# Editing an antibody Fv against a Clostridium heavy metal transport/detoxification protein

A histidine on one of the target's helices makes this site distinctive: both antibody chains reach it, and the light chain's backbone hydrogen-bonds to it. The target is a heavy metal transport/detoxification protein from Clostridium.

Target: MKKKLTIDGMSCMHCVNRVYHALMNISEVTSVDIDLKTQIAFLESNKTIDDDIIKSAISNVGYKVTEIEKIYV

Starting Fv: VH: EVQLVQSGAEVKKPGESLKISCKGSGYSSTAYLIGWVRQMPGKGLEWMGMIQSNDLDTYYSEKFKVQVTISADKSISTAYLQWSSLKASDTAMYYCARSLLKNLLYFKYWGQGTLVTVSS VL: DIVMTQTPLSLSVTPGQPASISCRSSQSLYDGYGFTYLHWYLQKPGQSPQLLIYEASNRASGVPDRFSGSGSGTDFTLKISRVEAEDVGVYYCMQSADLSYTFGQGTKVEIK

All structures and binding effects here are computed predictions, not experimental findings. Numbering is sequential along each chain. Binder residues carry VH or VL, and the rest are the target's. Each round edits the incumbent, the best design so far, and only improvements carry forward.

## Round 1: VH T30R + VL Y30V + VL D98Q

VH Thr30 and VL Tyr30 lack steady target contacts, while VL Asp98 grazes His14. With these edits, the target is predicted to be engaged worse than by the incumbent. No reliable pose emerges to explain why.

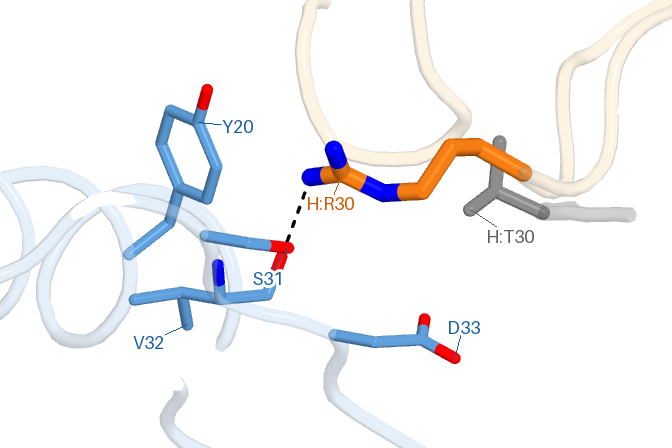
VH T30R near Tyr20 and Asp33, with the old side chain gray, the new one orange and target residues blue. Throughout, dashed lines are the polar contacts of just the one model drawn; some don't hold up in repeat predictions, and the text doesn't count them.

## Round 2: VH A31L + VL D98E + VL L99D

In CDR-L3, VL Leu99 rests against Met13 and His14, and VL Asp98 brushes His14. VH Ala31 has no steady partner. After these edits, the binder is expected to lose affinity. Its pose is uncertain, but aspartate may suit the greasy Met13 poorly.

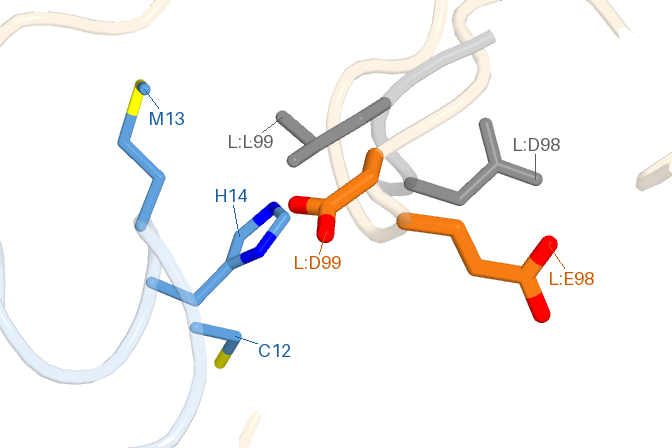
VL L99D + VL D98E with Cys12, Met13 and His14.

## Round 3: VH K102W + VL F35D + VL Y37H

VH Lys102 touches Met13 and hydrogen-bonds to the Ile34 backbone. VL Phe35 covers Arg18 and His21, while VL Tyr37 meets His14 and hydrogen-bonds to Asn17. The edited binder is predicted to underperform the incumbent. Without a dependable pose, disrupted CDR-L1 packing is only a guess.

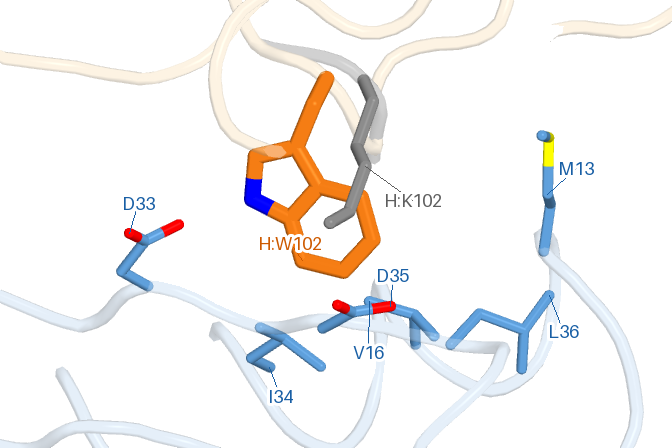
VH K102W with Met13, Val16 and Ile34.

## Round 4: VH L105F + VL D31E + VL L99D

Both leucines lie against Met13 and His14, and VL Asp31 forms a salt bridge with Arg18. Predicted engagement is worse, and the pose is unresolved. VL L99D is again suspect, though the bulkier phenylalanine or longer glutamate could also fit badly.

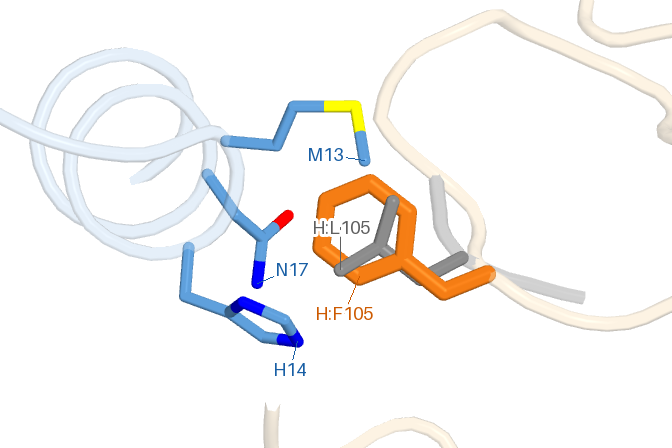
VH L105F with Met13, His14 and Asn17.

## Round 5: VH N54H

VH Asn54, in CDR-H2, has no steady target contact. After this edit, computed affinity falls below the incumbent's. The histidine alone is responsible, but no trustworthy pose shows how.

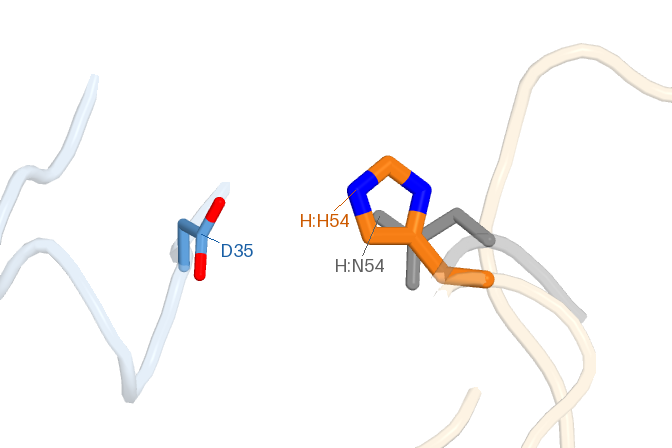
VH N54H near Asp35.

## Round 6: VH Y59V + VH L105N + VL F35Y

VH Tyr59 skims Met13, VH Leu105 covers Met13 and His14, and VL Phe35 meets Arg18 and His21. This binder is predicted to underperform the incumbent. Its placement is unclear, but trading leucine for polar asparagine plausibly weakens hydrophobic packing.

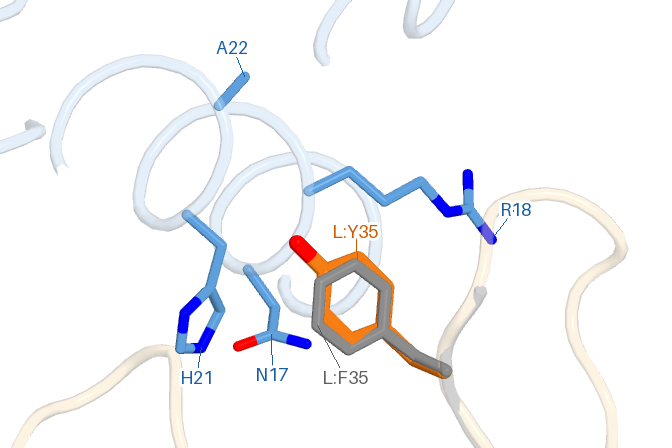
VL F35Y overlaid on the incumbent's pose, with Arg18 and His21.

## Round 7: VH L105D + VL Y37P + VL A97V

All three old residues contact His14, VL Ala97 through its backbone. With these edits, the target is expected to be engaged less well. No pose is convincing. Charge beside Met13 could hurt, as could proline removing the hydrogen bond to Asn17.

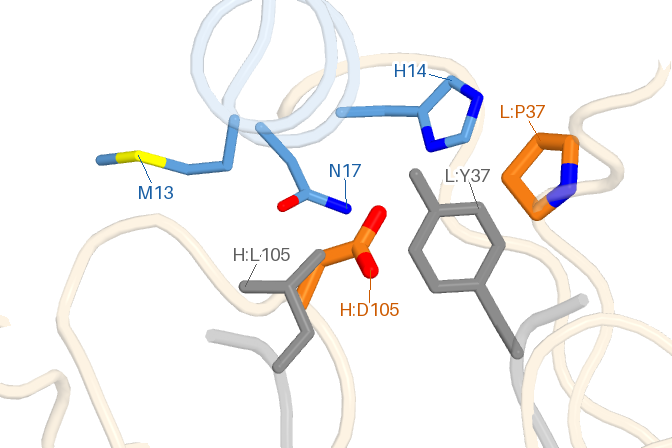
VH L105D + VL Y37P with Met13, His14 and Asn17.

## Round 8: VL D31Y + VL Y37T + VL D98T

VL Asp31 pairs with Arg18, VL Tyr37 contacts His14 and Asn17, and VL Asp98 grazes His14. The edits bring a predicted loss in affinity. The geometry is uncertain, but tyrosine cannot form the salt bridge, and threonine probably lacks a ring's reach.

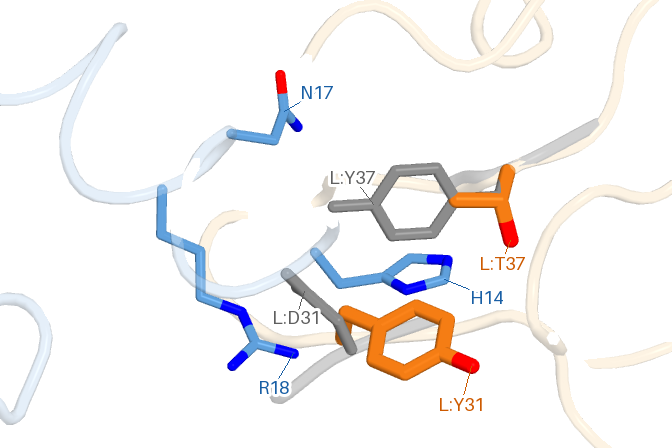
VL D31Y + VL Y37T overlaid on the incumbent's pose, with His14, Asn17 and Arg18.

## Round 9: VL D31Y + VL F35V + VL S96K

VL Asp31 and VL Phe35 both hold Arg18, while the VL Ser96 backbone hydrogen-bonds to His14. The variant is predicted to trail the incumbent and has no settled pose. Removing both the charged and the aromatic partner of Arg18 may be the cost.

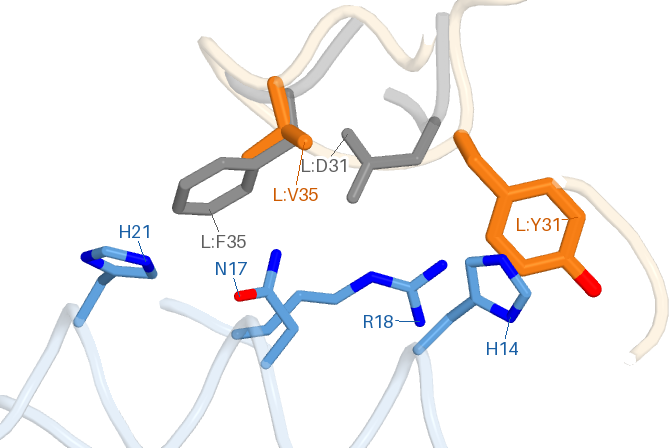
VL D31Y + VL F35V overlaid on the incumbent's pose, with Arg18 and His21.

## Round 10: VH D57E + VH N103Y + VL E55S + VL L99N

VH Asp57 pairs with Lys37, and VH Asn103 contacts Val16, Asn17 and Tyr20. VL Glu55 brushes Asn17 and His21, while VL Leu99 meets Met13 and His14. Predicted engagement about equals that of the incumbent, which stays.

VH Tyr103 lies against Val16, Tyr20 and Ile34, hydrogen-bonding to the Ile34 backbone. However, the Lys37 salt bridge disappears, VL Ser55 has no steady contact, and VL Asn99 only grazes the target. Gains and losses may cancel.

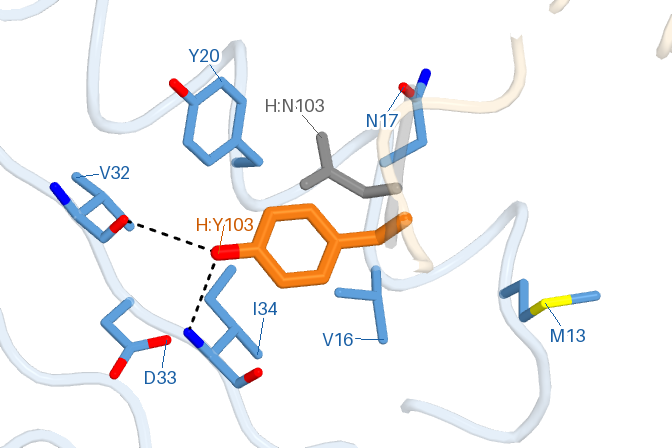
VH N103Y with Val16, Tyr20 and Ile34.

## Round 11: VH T30R + VH N103L + VL F35T

VH Thr30 has no steady partner, VH Asn103 hydrogen-bonds to Asn17, and VL Phe35 covers Arg18 and His21. After these edits, affinity is expected to drop. The pose is unreliable, though losing a side-chain hydrogen bond and a ring could explain it.

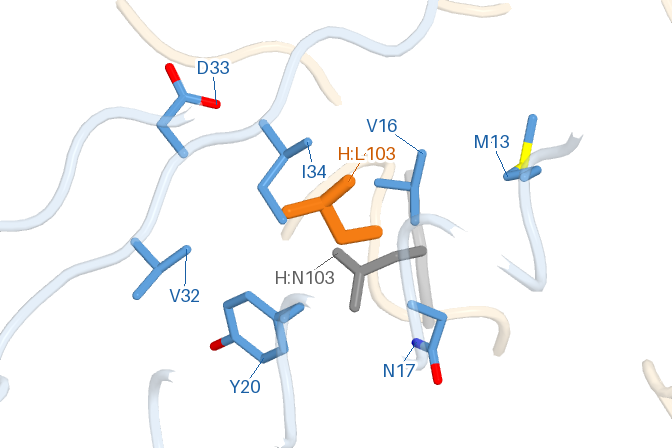
VH N103L with Val16, Asn17 and Tyr20.

## Round 12: VH T30R + VH Q52N + VL D98E

VH Gln52 lightly touches Met13, VL Asp98 skims His14, and VH Thr30 lacks steady contact. The edited binder is predicted to underperform the incumbent. With no clear pose, these marginal contacts leave the loss unexplained.

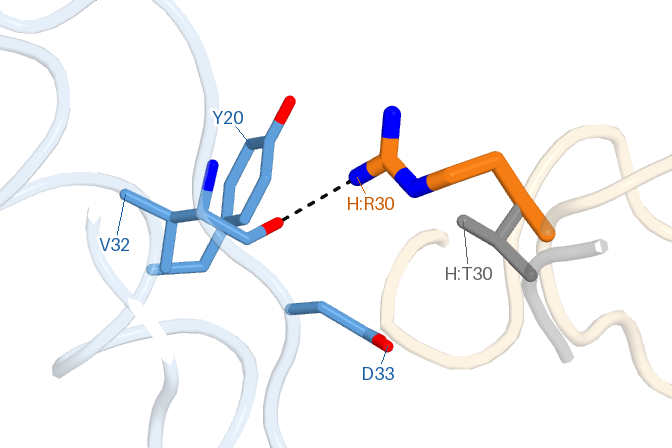
VH T30R with Tyr20, Val32 and Asp33.

## Round 13: VH T30R + VH Y106A + VL D98Q + VL L99Y

VH Thr30 and VH Tyr106 lack steady contacts, VL Asp98 brushes His14, and VL Leu99 covers Met13 and His14. The target is predicted to be engaged better, so all four edits carry forward.

The pose shifts. VH Arg30 lies against Asp33 and Phe42 and forms a salt bridge with Asp35, while VH Leu104 reaches Met13 and Val16. Both new VL residues touch only lightly, VH Ala106 has no steady partner, and the Lys37 salt bridge is lost. Arginine plausibly suits this acidic strand, but its earlier losing combinations suggest that context matters.

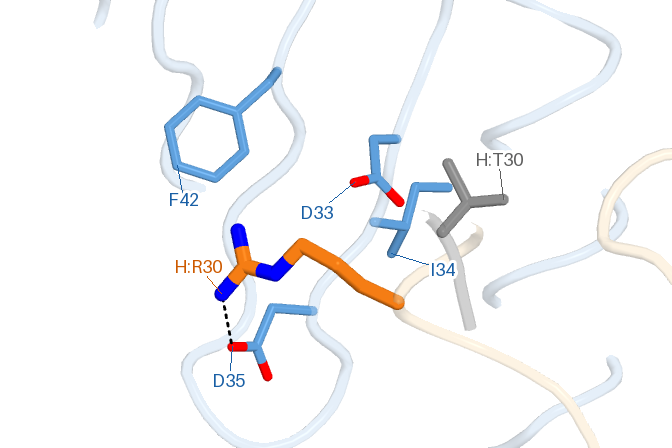
VH T30R with Asp33, Asp35 and Phe42.

## Round 14: VL Y33I

VL Tyr33, in CDR-L1, spans Arg18, Val61 and Gly62. After this edit, the binder shows a large predicted loss in affinity. No credible pose remains. A shorter, branched side chain probably cannot cover the surface that the flat ring does.

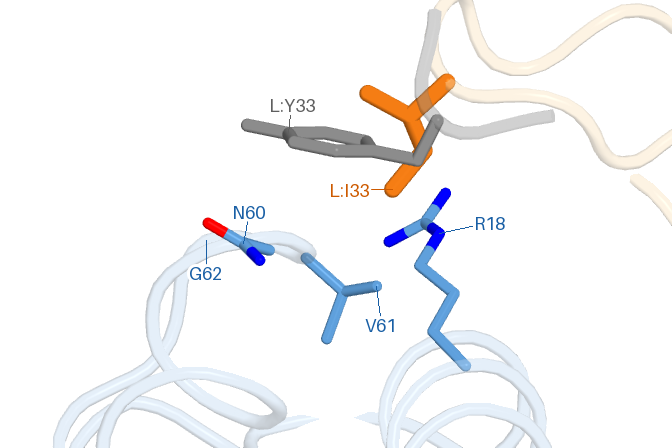
VL Y33I with Arg18, Asn60, Val61 and Gly62.

## Round 15: VL Y30V

VL Tyr30 sits in the same loop without a steady target contact. With valine there, the binder is predicted to outperform the incumbent, and replaces it.

Valine makes no steady contact either, so the effect is probably indirect. VL Tyr33 gains Asn60, VL Tyr99 settles against His14, and VH Ala31 hydrogen-bonds to Ile34, backbone to backbone. Some packing against Lys37 and Arg18 is lost.

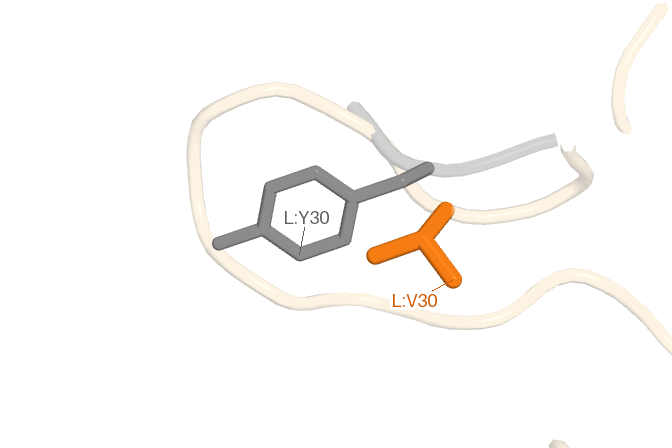
VL Y30V, with no target residue close enough to draw.

## Round 16: VH I34V

VH Ile34, in CDR-H1, has no steady target partner. With valine in place, modelled engagement is worse. Valine also lacks contact, while VL Tyr33 loses Asn60 and VH Arg30 gains packing against Asp33. Altered packing within VH is one possible cause.

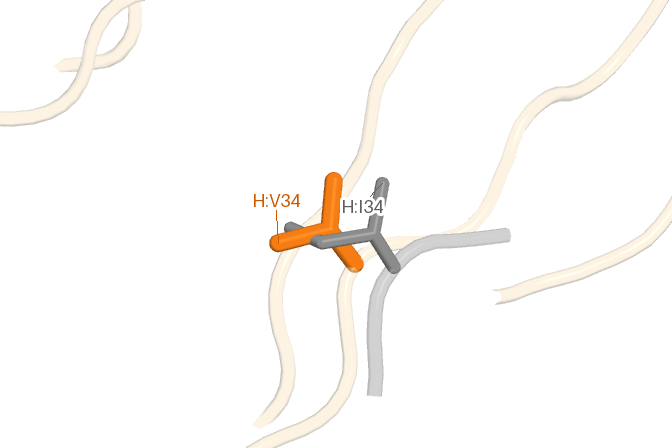
VH I34V, with no target residue within drawing range.

## Round 17: VH N54H + VH L100T + VH K108I

VH Asn54 now hydrogen-bonds to Asp35 and touches Lys37, while the two CDR-H3 residues lack steady contacts. After these edits, the binder shows a predicted gain in affinity, and all three are kept.

VH His54 rests against Leu36 and Lys37, the other two stay out of steady contact, and backbone hydrogen bonds to Ile34 and His21 lapse. Histidine lost in round 5, so the shifted pose or its companion edits may make the difference.

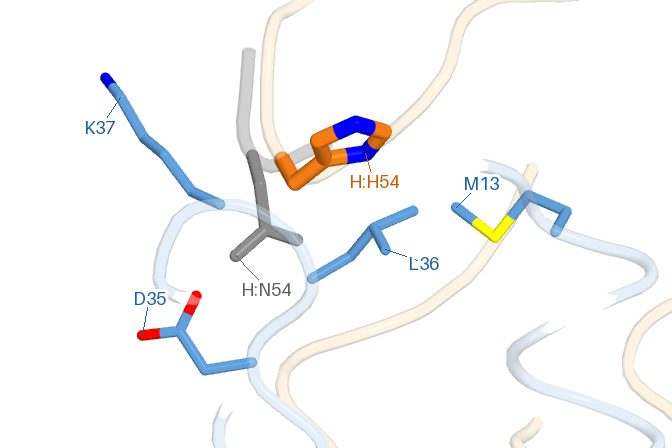
VH N54H with Asp35, Leu36 and Lys37.

## Round 18: VH S28P + VH S53P + VH L56G

VH Ser53 grazes Met13, while VH Ser28 and VH Leu56 have no steady partners. The edited binder is predicted to outperform the incumbent and takes over.

None of the new residues makes steady contact, but proline and glycine may reshape the loops. VH His54 trades Leu36 packing for a hydrogen bond to Asp35. VH Asp55 regains Lys37, though it also approaches the like-charged Asp35.

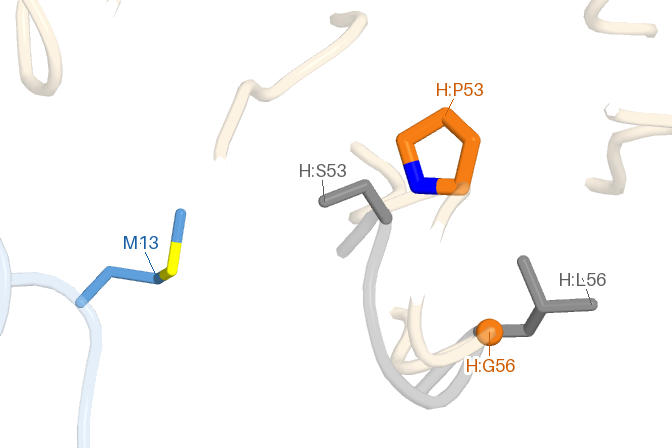
VH S53P + VH L56G near Met13.

## What this target wants

The best design combines the edits of rounds 13, 15, 17 and 18, and is predicted to bind far better than the start, with a confidently modelled interface.

Final Fv: VH: EVQLVQSGAEVKKPGESLKISCKGSGYPSRAYLIGWVRQMPGKGLEWMGMIQPHDGDTYYSEKFKVQVTISADKSISTAYLQWSSLKASDTAMYYCARSTLKNLLAFIYWGQGTLVTVSS VL: DIVMTQTPLSLSVTPGQPASISCRSSQSLVDGYGFTYLHWYLQKPGQSPQLLIYEASNRASGVPDRFSGSGSGTDFTLKISRVEAEDVGVYYCMQSAQYSYTFGQGTKVEIK

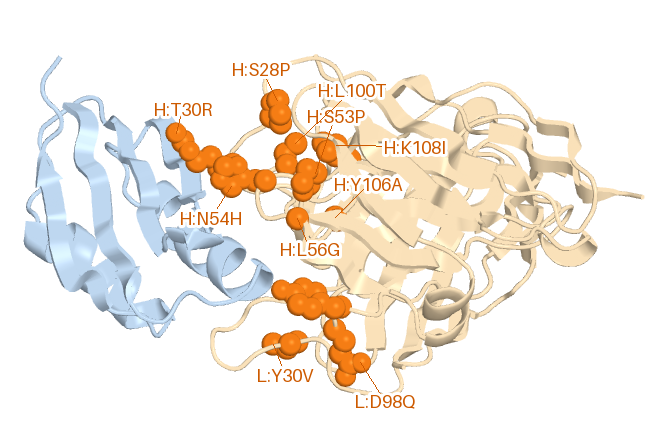
The final complex, with the target pale blue, the binder pale orange and side chains changed from the start as orange spheres.

The predictions favor hydrophobic and aromatic cover over Met13 and His14, from VH Leu104, VH Leu105, VL Tyr37 and VL Tyr99, with the VL Ser96 and VL Ala97 backbones hydrogen-bonding to His14. Around Arg18, they favor an acid, VL Asp31, and two rings, VL Phe35 and VL Tyr33, the latter backed by a single edit. At the strand bearing Asp33 and Asp35, they favor a positive charge and a hydrogen-bonding side chain: VH Arg30, now paired with Asp33, and VH His54.

Above all, they argue against giving up the VL Tyr33 ring. Less firmly, because those edits came in groups, they discourage acids beside Met13 and replacing VL Asp31, VL Phe35 or VL Tyr37.